A protein surface that mixes arginines with uncharged polar groups and exposed hydrophobic side chains sets a binder a difficult problem: it must accommodate the charges and cover the nonpolar patches without burying polar groups that have no partner. The site examined here, on a metalloregulator ArsR/SmtB family transcription factor from Saccharibacter, was such a surface.

Target sequence: MMAETKQELLCHKVPVTEEQCRSLADEMRVLAQPQRLMILLLLRQQRCMVADIERLTGITQPMLSQYLGQLRRAELVVSERVGRKIFYRLAQTITAQKAQDLLAILVPETSLDSASDEEKSASSEEWPSYGHGAMFAQLL

The starting design was a helical minibinder of 68 residues: GDDDDDDEDFLEELYYQAFDFVKGAKKQIKSGDYDKEEAYEILEELFEDFFEDPKPKKLLKKFMKLLS

Modelled complex:
């Protein structure tokens, strides 16, 4: 019995199970929320104390702690004690790596905070300067 | 001392984080904008990595009473 058409052949089976799709949808649902995205993109750059996350994102309590908890339960972030301080950072799990890979596609990293400095050093001033003012607006 | 001072400062940091959360959560629970059970979950999660020391656990219990 040969396939009647190419469409029939392509519809013989879905290459994944419903459980796999449910798991994927759950992972994507964690990312489908603006404030959680802001936190993840901030932490992509650097680990932060809660006060810094609040200041830099504008997310206030109680929702900030709720979003961090949701991200922790999803294994995307962890809290850690460093001496007398508590920091949040990206987790080093497979789930977190997948999320960061997706975010890298959707929100490509810019070099605005790289220590390499688009400003380059003063020692070799190319006039084109810094790639551009919009990304270097701090000084200007 | 040394380690004791760090532990005291750490507890203070944990206290302020929990206090800030509870203050906001109580207001929103009262207005119906936040689920009390979720607030208990979040509060417990703030402390759970530190339960090896009894002081964080005792502090958690105080904040749980404030939410109730």
């Amino acid at each position: 019995m040969m396939a009647e058409t190419k469409q029939e052949l392509l519809c013989h089976k879905v290459p994944v199970t419903e459980e796999q799709c449910r798991s994927l949808a759950d992972e994507m649902r964690v990312l489908a929320q603006p404030q959680r995205l802001m936190i993840l993109l901030l932490l992509r750059q650097q680990r932060c104390m809660v006060a810094d996350i609040e200041r830099l994102t504008g997310i206030t309590q109680p929702m900030l702690s709720q979003y961090l908890g949701q991200l922790r339960r999803a294994e995307l972030v962890v809290s850690e004690r460093v001496g007398r301080k508590i920091f949040y950072r990206l987790a080093q799990t497979i789930t977190a790596q997948k999320a960061q890979d997706l975010l890298a596609i959707l929100v490509p990293e810019t070099s605005l905070d790289s220590a390499s400095d688009e400003e380059k050093s003063a020692s070799s001033e190319e006039w084109p300067s810094y790639g551009h003012g919009a990304m270097f607006a701090q000084l200007l | 001392g040394d380690d004791d001072d760090d532990d005291e400062d750490f507890l203070e940091e944990l206290y302020y984080q929990a206090f800030d959360f509870v203050k906001g959560a109580k207001k929103q629970i009262k207005s119906g904008d936040y689920d009390k059970e979720e607030a208990y979950e979040i509060l417990e999660e703030l402390f759970e990595d530190f339960f090896e020391d009894p002081k964080p656990k005792k502090l958690l219990k105080k904040f749980m009473k404030l939410l109730s």

All structures and changes in binding were computed, and none was checked by experiment. Each design was made from, and compared with, the best one so far, called the template. Substitutions always refer to the binder.

## Design 1: D9E/I42D

D9E/I42D scored below the starting design, which remained the template. Binder D9, in helix 1, had formed a salt bridge with target R84, and binder I42, in helix 2, had rested against target S65 and Q66. The variant could not be placed reliably. A carboxylate may have been costly to bury against those neutral residues, but its effect was not separated from that of D9E.

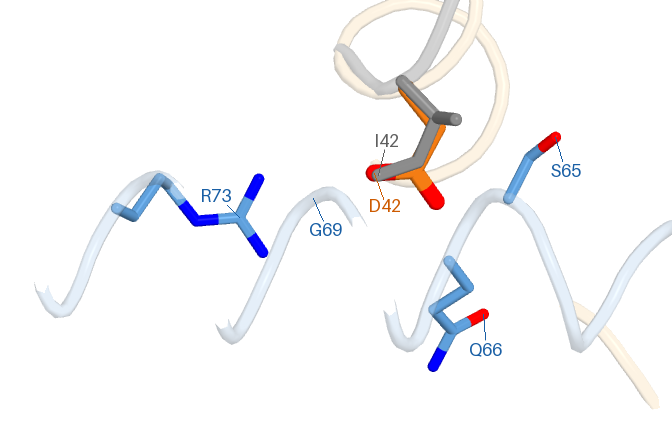
I42D laid onto the template's pose, with the old side chain gray, the new one orange and target S65, Q66, G69 and R73 blue. The close-ups each come from a single predicted structure, whose polar contacts are dashed; the description keeps to bonds found in a majority of the models.

## Design 2: D9G/E45R/F50V

D9G/E45R/F50V was predicted to weaken binding greatly, and no dependable model of the complex emerged. Binder D9 and E45 had paired with target R84 and R73, respectively, while binder F50 covered target R81 and I86. Removing those acids, adding a positive charge near arginines and shrinking the aromatic side chain could each have contributed.

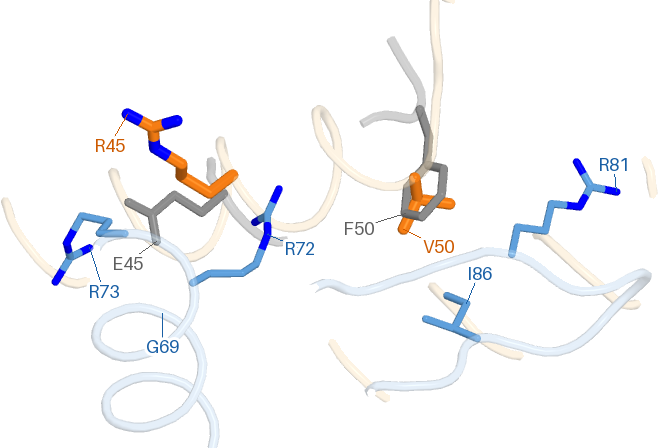
E45R and F50V laid onto the template's pose beside target R72, R73, R81 and I86.

## Design 3: A25V/Q28S

A25V/Q28S was inferior by the score. Both helix 1 positions had contacted target P62. Valine kept that contact, but the shorter serine scarcely reached the proline, and the salt bridge from binder E38 to target R73 disappeared. The added bulk at position 25 apparently did not compensate.

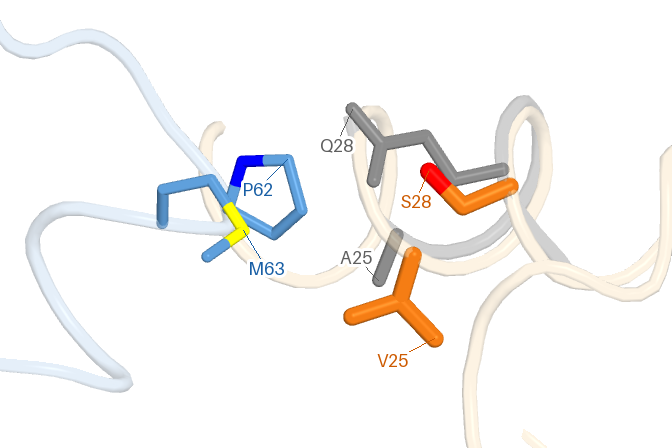
Q28S and A25V near target P62 and M63.

## Design 4: D6E/E48A

D6E/E48A was predicted to strengthen binding and became the template. Binder position 6 exchanged its salt bridge with target R84 for a backbone hydrogen bond to target R81 and packing against G83. In helix 2, binder A48 gave up the salt bridge to target R72. Binder F21 and Q28 also switched from target P62 to Q66. The lost ion pairs thus appeared dispensable here, although neither substitution could be credited alone.

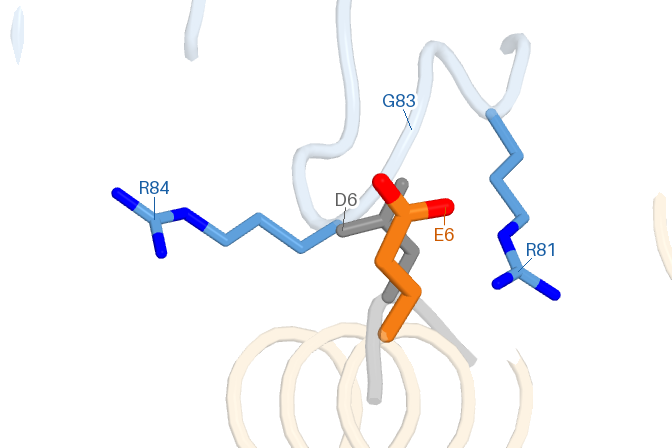
D6E beside target R81, G83 and R84, with the old binder laid onto the new pose.

## Design 5: G24A/I42T

With G24A/I42T, the modelled interaction got much stronger, and both substitutions were carried forward. Binder G24 had only grazed target P62, whereas alanine packed against both Q61 and P62. Binder I42, which by then lay on target G69 and Q70, gave way to a threonine on target S65 and Q66.

The binder shifted, returning its F21 and Q28 to target P62 and its Q17 to target V50. Alanine may have filled a gap and stabilized helix 1, while the small, neutral threonine plausibly suited its polar neighbours.

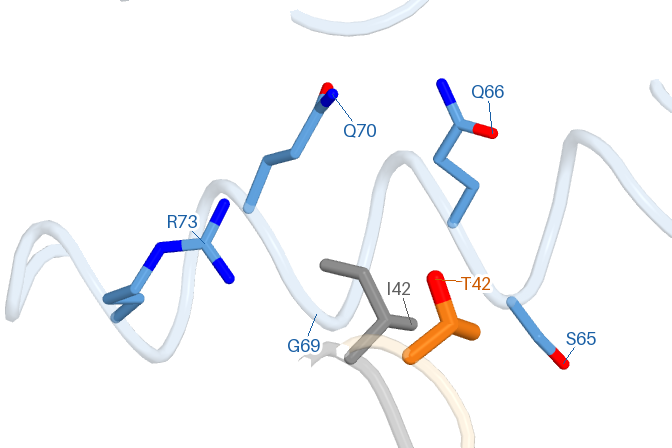
I42T among target S65, Q66, G69, Q70 and R73.

## Design 6: F10V/D49E

F10V/D49E was expected to be a weaker binder. Valine at binder position 10 still contacted target R81, R84 and I86. Binder E49 retained the salt bridge to target R72 but lost the hydrogen bonding that aspartate had made with target S79. Neighbouring binder F50 also left target S79, E80 and R81. This suggested that the loop depended on the acid's length as well as its charge, though F10V may have shared the cost.

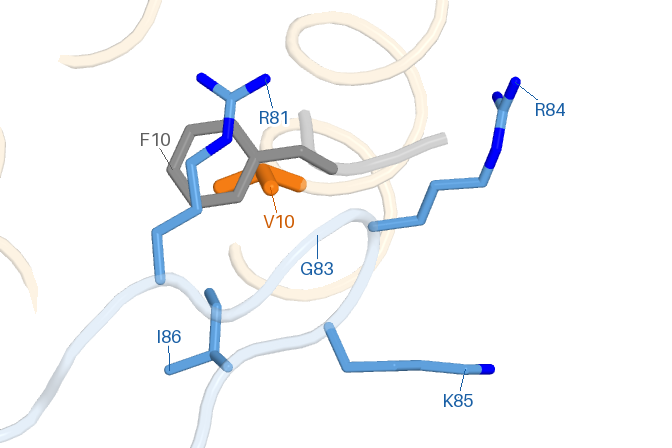
F10V facing target R81, R84 and I86.

## Design 7: F21A/E38M/D49R

F21A/E38M/D49R scored far below the template and yielded no reliable binding geometry. Binder F21 had covered target P62 and S65, binder E38 had hydrogen-bonded to target Q70, and binder D49 had engaged target R72 and S79. Charge repulsion at position 49 and the missing ring at position 21 were both plausible causes.

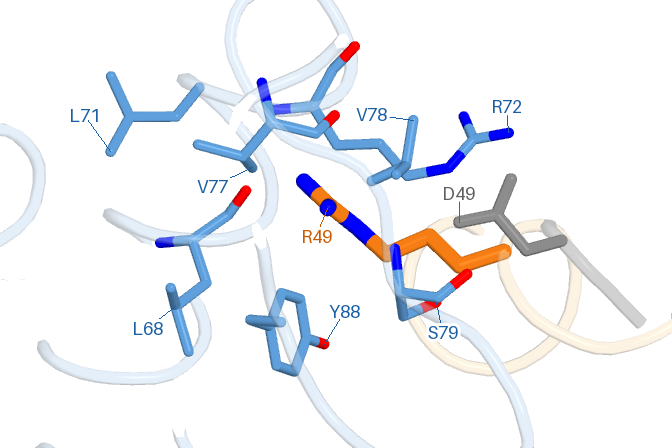
D49R laid onto the template's pose near target R72, V78, S79 and Y88.

## Design 8: E45A/L46R

E45A/L46R was predicted to weaken binding. Binder A45 stayed against target G69 but lost the salt bridge to target R72 and the packing against R73. Binder L46 had made little contact, and its arginine replacement hydrogen-bonded to target S65 and Y88. Binder E38 also gained a salt bridge to target R73. These additions apparently failed to offset the lost acid or the cost of accommodating arginine.

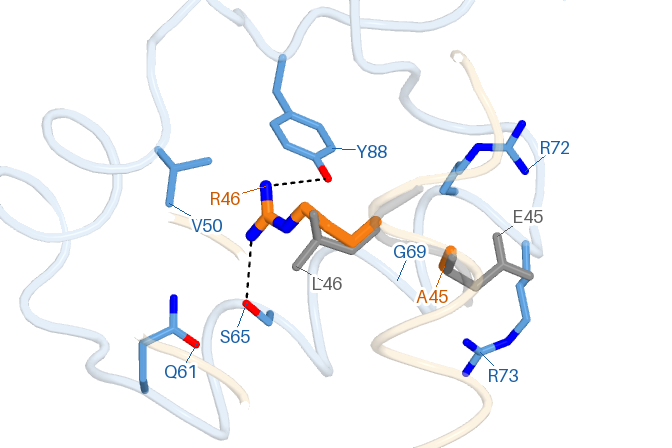
E45A and L46R with target S65, G69, R72, R73 and Y88.

## Design 9: E45D/L46I/F50H

E45D/L46I/F50H was superior by the score and became the template. Binder D45 formed salt bridges with both target R72 and R73, where glutamate had paired only with R72. Binder I46 settled against target S65. Binder H50 lost the phenylalanine's contact with target I86 but stayed on the strand and hydrogen-bonded to target S79, while binder D49 gave up a hydrogen bond to that serine.

Farther away, binder L11 and E12 gained contact with target F136, and binder Y15 with target M135. Better polar pairing and this extension onto the target's C-terminal helix may both have helped, but no substitution was isolated.

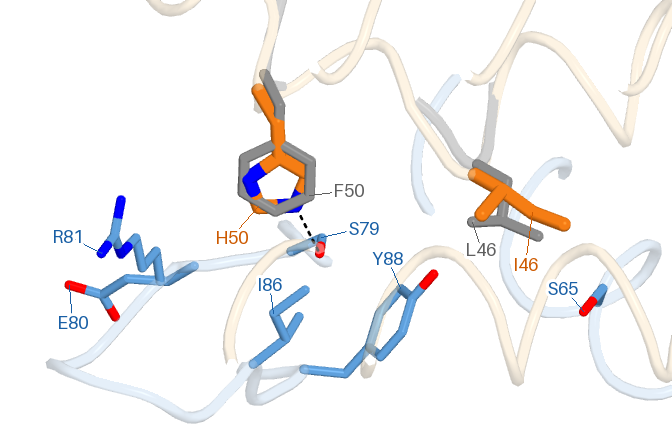
F50H and L46I near target S65, S79, E80, R81 and I86, with the old binder laid onto the new pose.

## Design 10: L11Q/E41F

L11Q/E41F made the modelled interaction weaker. Binder L11 had packed against target F136 and L140, whereas glutamine found no lasting partner, and binder E12 and Y15 also lost contacts in that region. Binder F41 hardly met target R73, with which glutamate had formed a salt bridge. Each substitution appeared to break a chemical match, one hydrophobic and the other electrostatic.

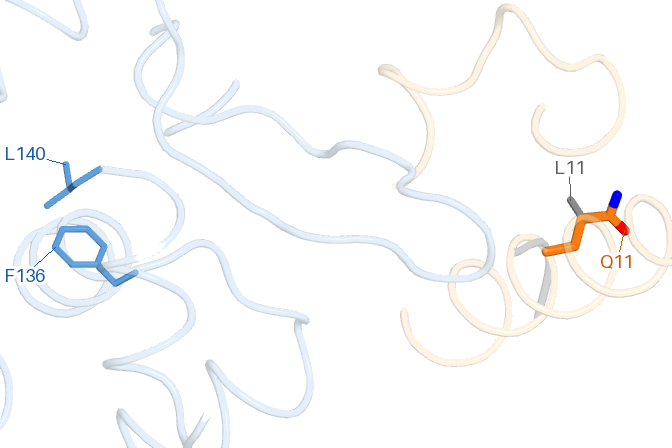
L11Q beside target F136 and L140.

## Design 11: D9P/E13L/Q17A

D9P/E13L/Q17A was far inferior by the score. Binder P9 touched target R84 without the former salt bridge, and binder position 13 moved from target I86 to R84 and K85. Binder A17 lost glutamine's hydrogen bonds to target S65 and Y88 and its packing against target V50. The binder shifted, and its L11 and E12 left target F136. The lost polar bonds probably mattered, and proline may also have distorted helix 1.

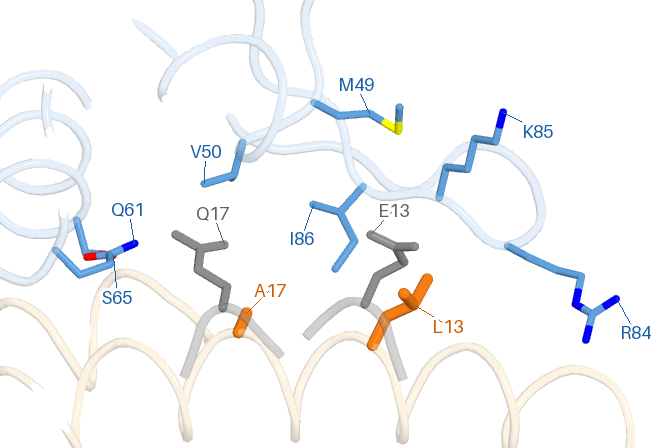
E13L and Q17A with target V50, S65, R84, K85 and I86.

## Design 12: A24V/L59K

A24V/L59K scored below the template. Binder V24 kept alanine's contacts with target Q61 and P62, but lysine at position 59, in helix 3, lost leucine's contact with target L139. Binder L11, E12 and Y15 lost packing at target F136 and M135, and binder D20 approached the like-charged target E54. A charge at the hydrophobic patch was a plausible cause, though valine could also have altered the fit.

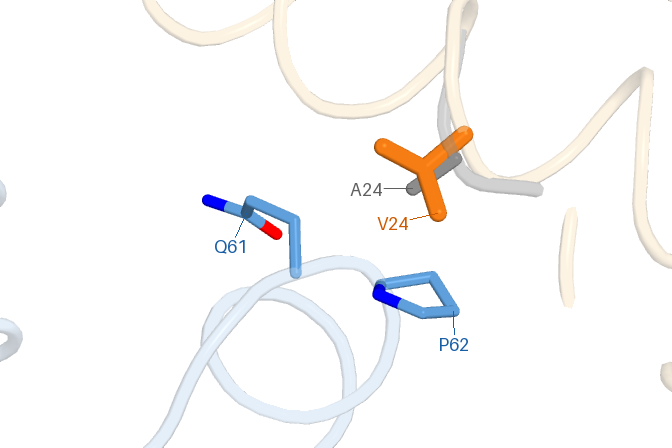
A24V against target Q61 and P62.

## Design 13: E8S/A24L

E8S/A24L was expected to be a weaker binder. Binder L24 still met target Q61 and P62, but binder S8 did not maintain glutamate's packing against target F136 and L140. Binder L11, E12 and Y15 again lost contacts nearby. Glutamate's methylene groups may have supplied nonpolar surface that serine lacked, although a contribution from A24L could not be excluded.

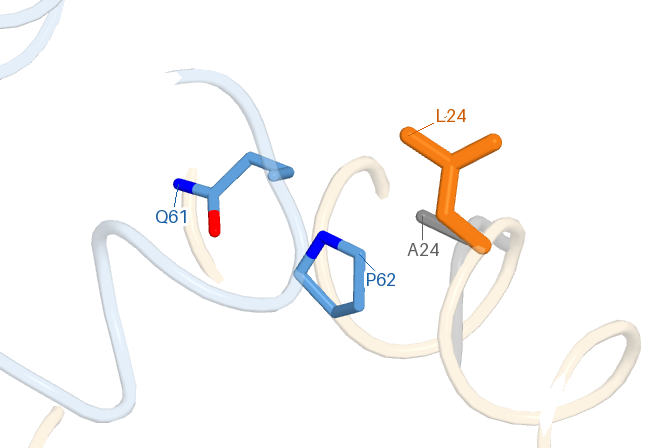
A24L against target Q61 and P62.

## Design 14: A24E/Y34F

A24E/Y34F scored about level with the template, which was retained. Binder E24 contacted target Q61 and P62, as alanine had. Binder F34, in a loop, kept its packing against target P62, M63 and Q66 without tyrosine's hydrogen bond to Q66. Binder L11, Y16 and Q17 lost packing against target F136, H132 and Y88, respectively. Unless opposing effects cancelled, the hydroxyl seemed dispensable and position 24 could accept a longer side chain.

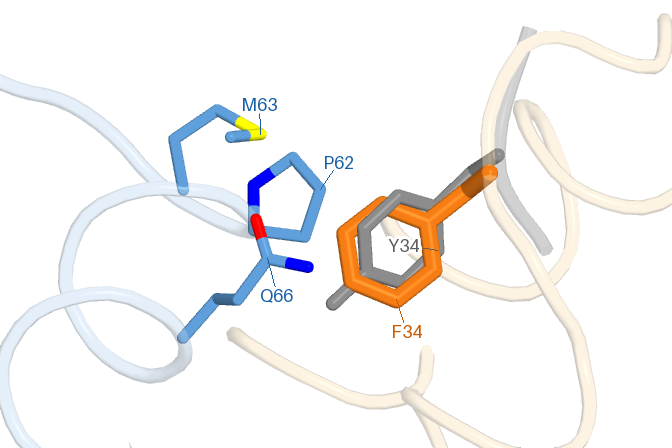
Y34F beside target P62, M63 and Q66.

## Design 15: D9F/F21L/D45E

D9F/F21L/D45E was predicted to weaken binding. Binder F9 lay against target R84 but could not form a salt bridge, and binder L21 kept target P62 while losing S65. Binder Q17 also lost its packing against target Y88. Because binder E45 preserved the salt bridges to target R72 and R73, the helix 1 substitutions were the likelier causes.

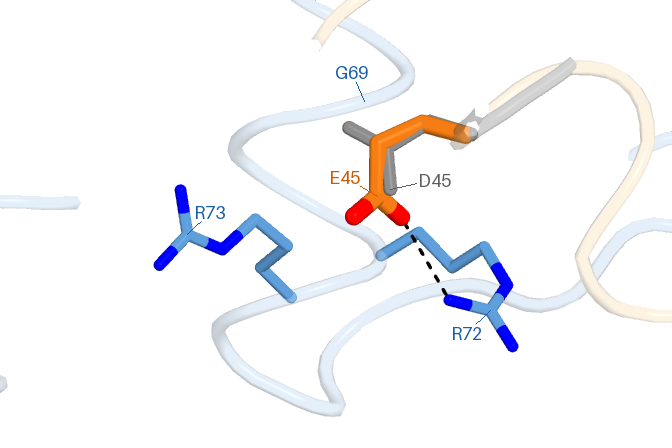
D45E with target G69, R72 and R73.

## Design 16: E6D/H50A

With E6D/H50A, the modelled interaction got much weaker. Binder A50 lost all of histidine's contacts with target S79, E80 and R81. The binder shifted and lost packing at target M135 and F136. Binder D6 left target G83 but gained a salt bridge to target R84 and a backbone hydrogen bond to R81, so removal of the ring seemed the more probable cause.

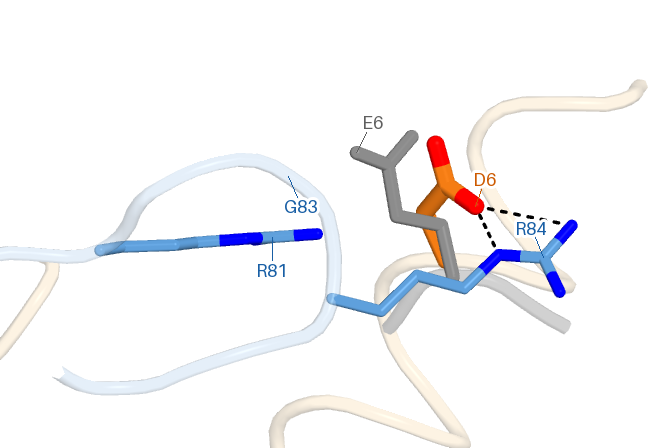
E6D near target R81, G83 and R84.

## Design 17: E6K/F21L

E6K/F21L was inferior by the score. Binder K6 left target G83, stayed against R84 and made a backbone hydrogen bond to R81, bringing positive charge near these arginines. Binder L21 again failed to reach target S65, and packing at target M135 and F136 was reduced. The result was consistent with a preference for phenylalanine at position 21, although F21L was never tested alone.

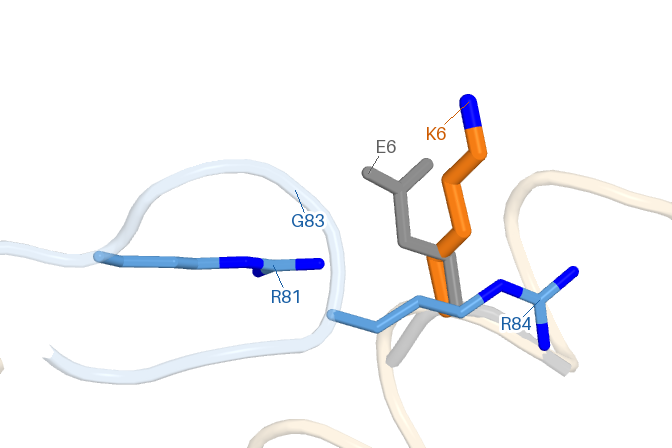
E6K near target R81, G83 and R84.

## Final design and site preferences

Design 9 was the best overall and scored far above the start, with a confidently predicted interface. It carried D6E/G24A/I42T/E45D/L46I/E48A/F50H.

Final sequence: GDDDDEDEDFLEELYYQAFDFVKAAKKQIKSGDYDKEEAYETLEDIFADHFEDPKPKKLLKKFMKLLS

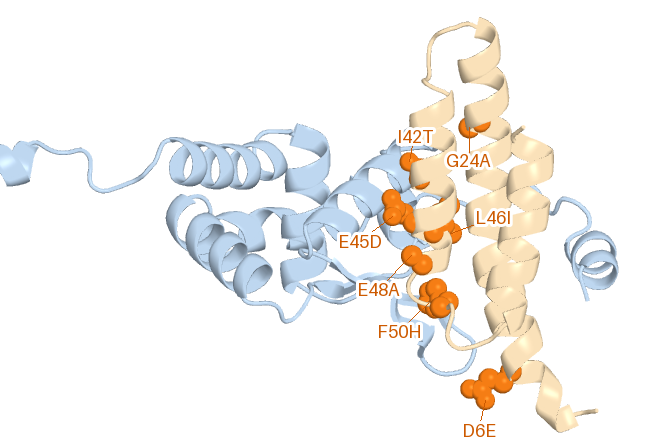
The final complex, with the target pale blue, the binder pale orange and side chains that differ from the start shown as orange spheres.

Because substitutions always came in groups, the preferences at single positions remained inferences. The predictions favored binder acids facing the target's arginines: position 9 at target R84, and positions 41, 45 and 49 at target R72 and R73. Either acid made the salt bridges at position 45, whereas aspartate appeared to suit position 49. They also favored a ring at binder position 50, with histidine able to hydrogen-bond to the target strand.

Around target P62 and S65, the favored binder side chains were glutamine at 17, phenylalanine at 21, alanine at 24 (with glutamate apparently tolerated), threonine at 42 and isoleucine at 46. Either tyrosine or phenylalanine served at 34. The hydrophobic patch formed by target M135, F136, L139 and L140 was best covered by binder L11, Y15 and L59, flanked by E8 and E12. The predictions disfavored designs that placed positive charge near the arginines, put aspartate at 42, replaced the leucines at 11 or 59 with polar residues, or cut positions 17, 21 or 50 back to alanine.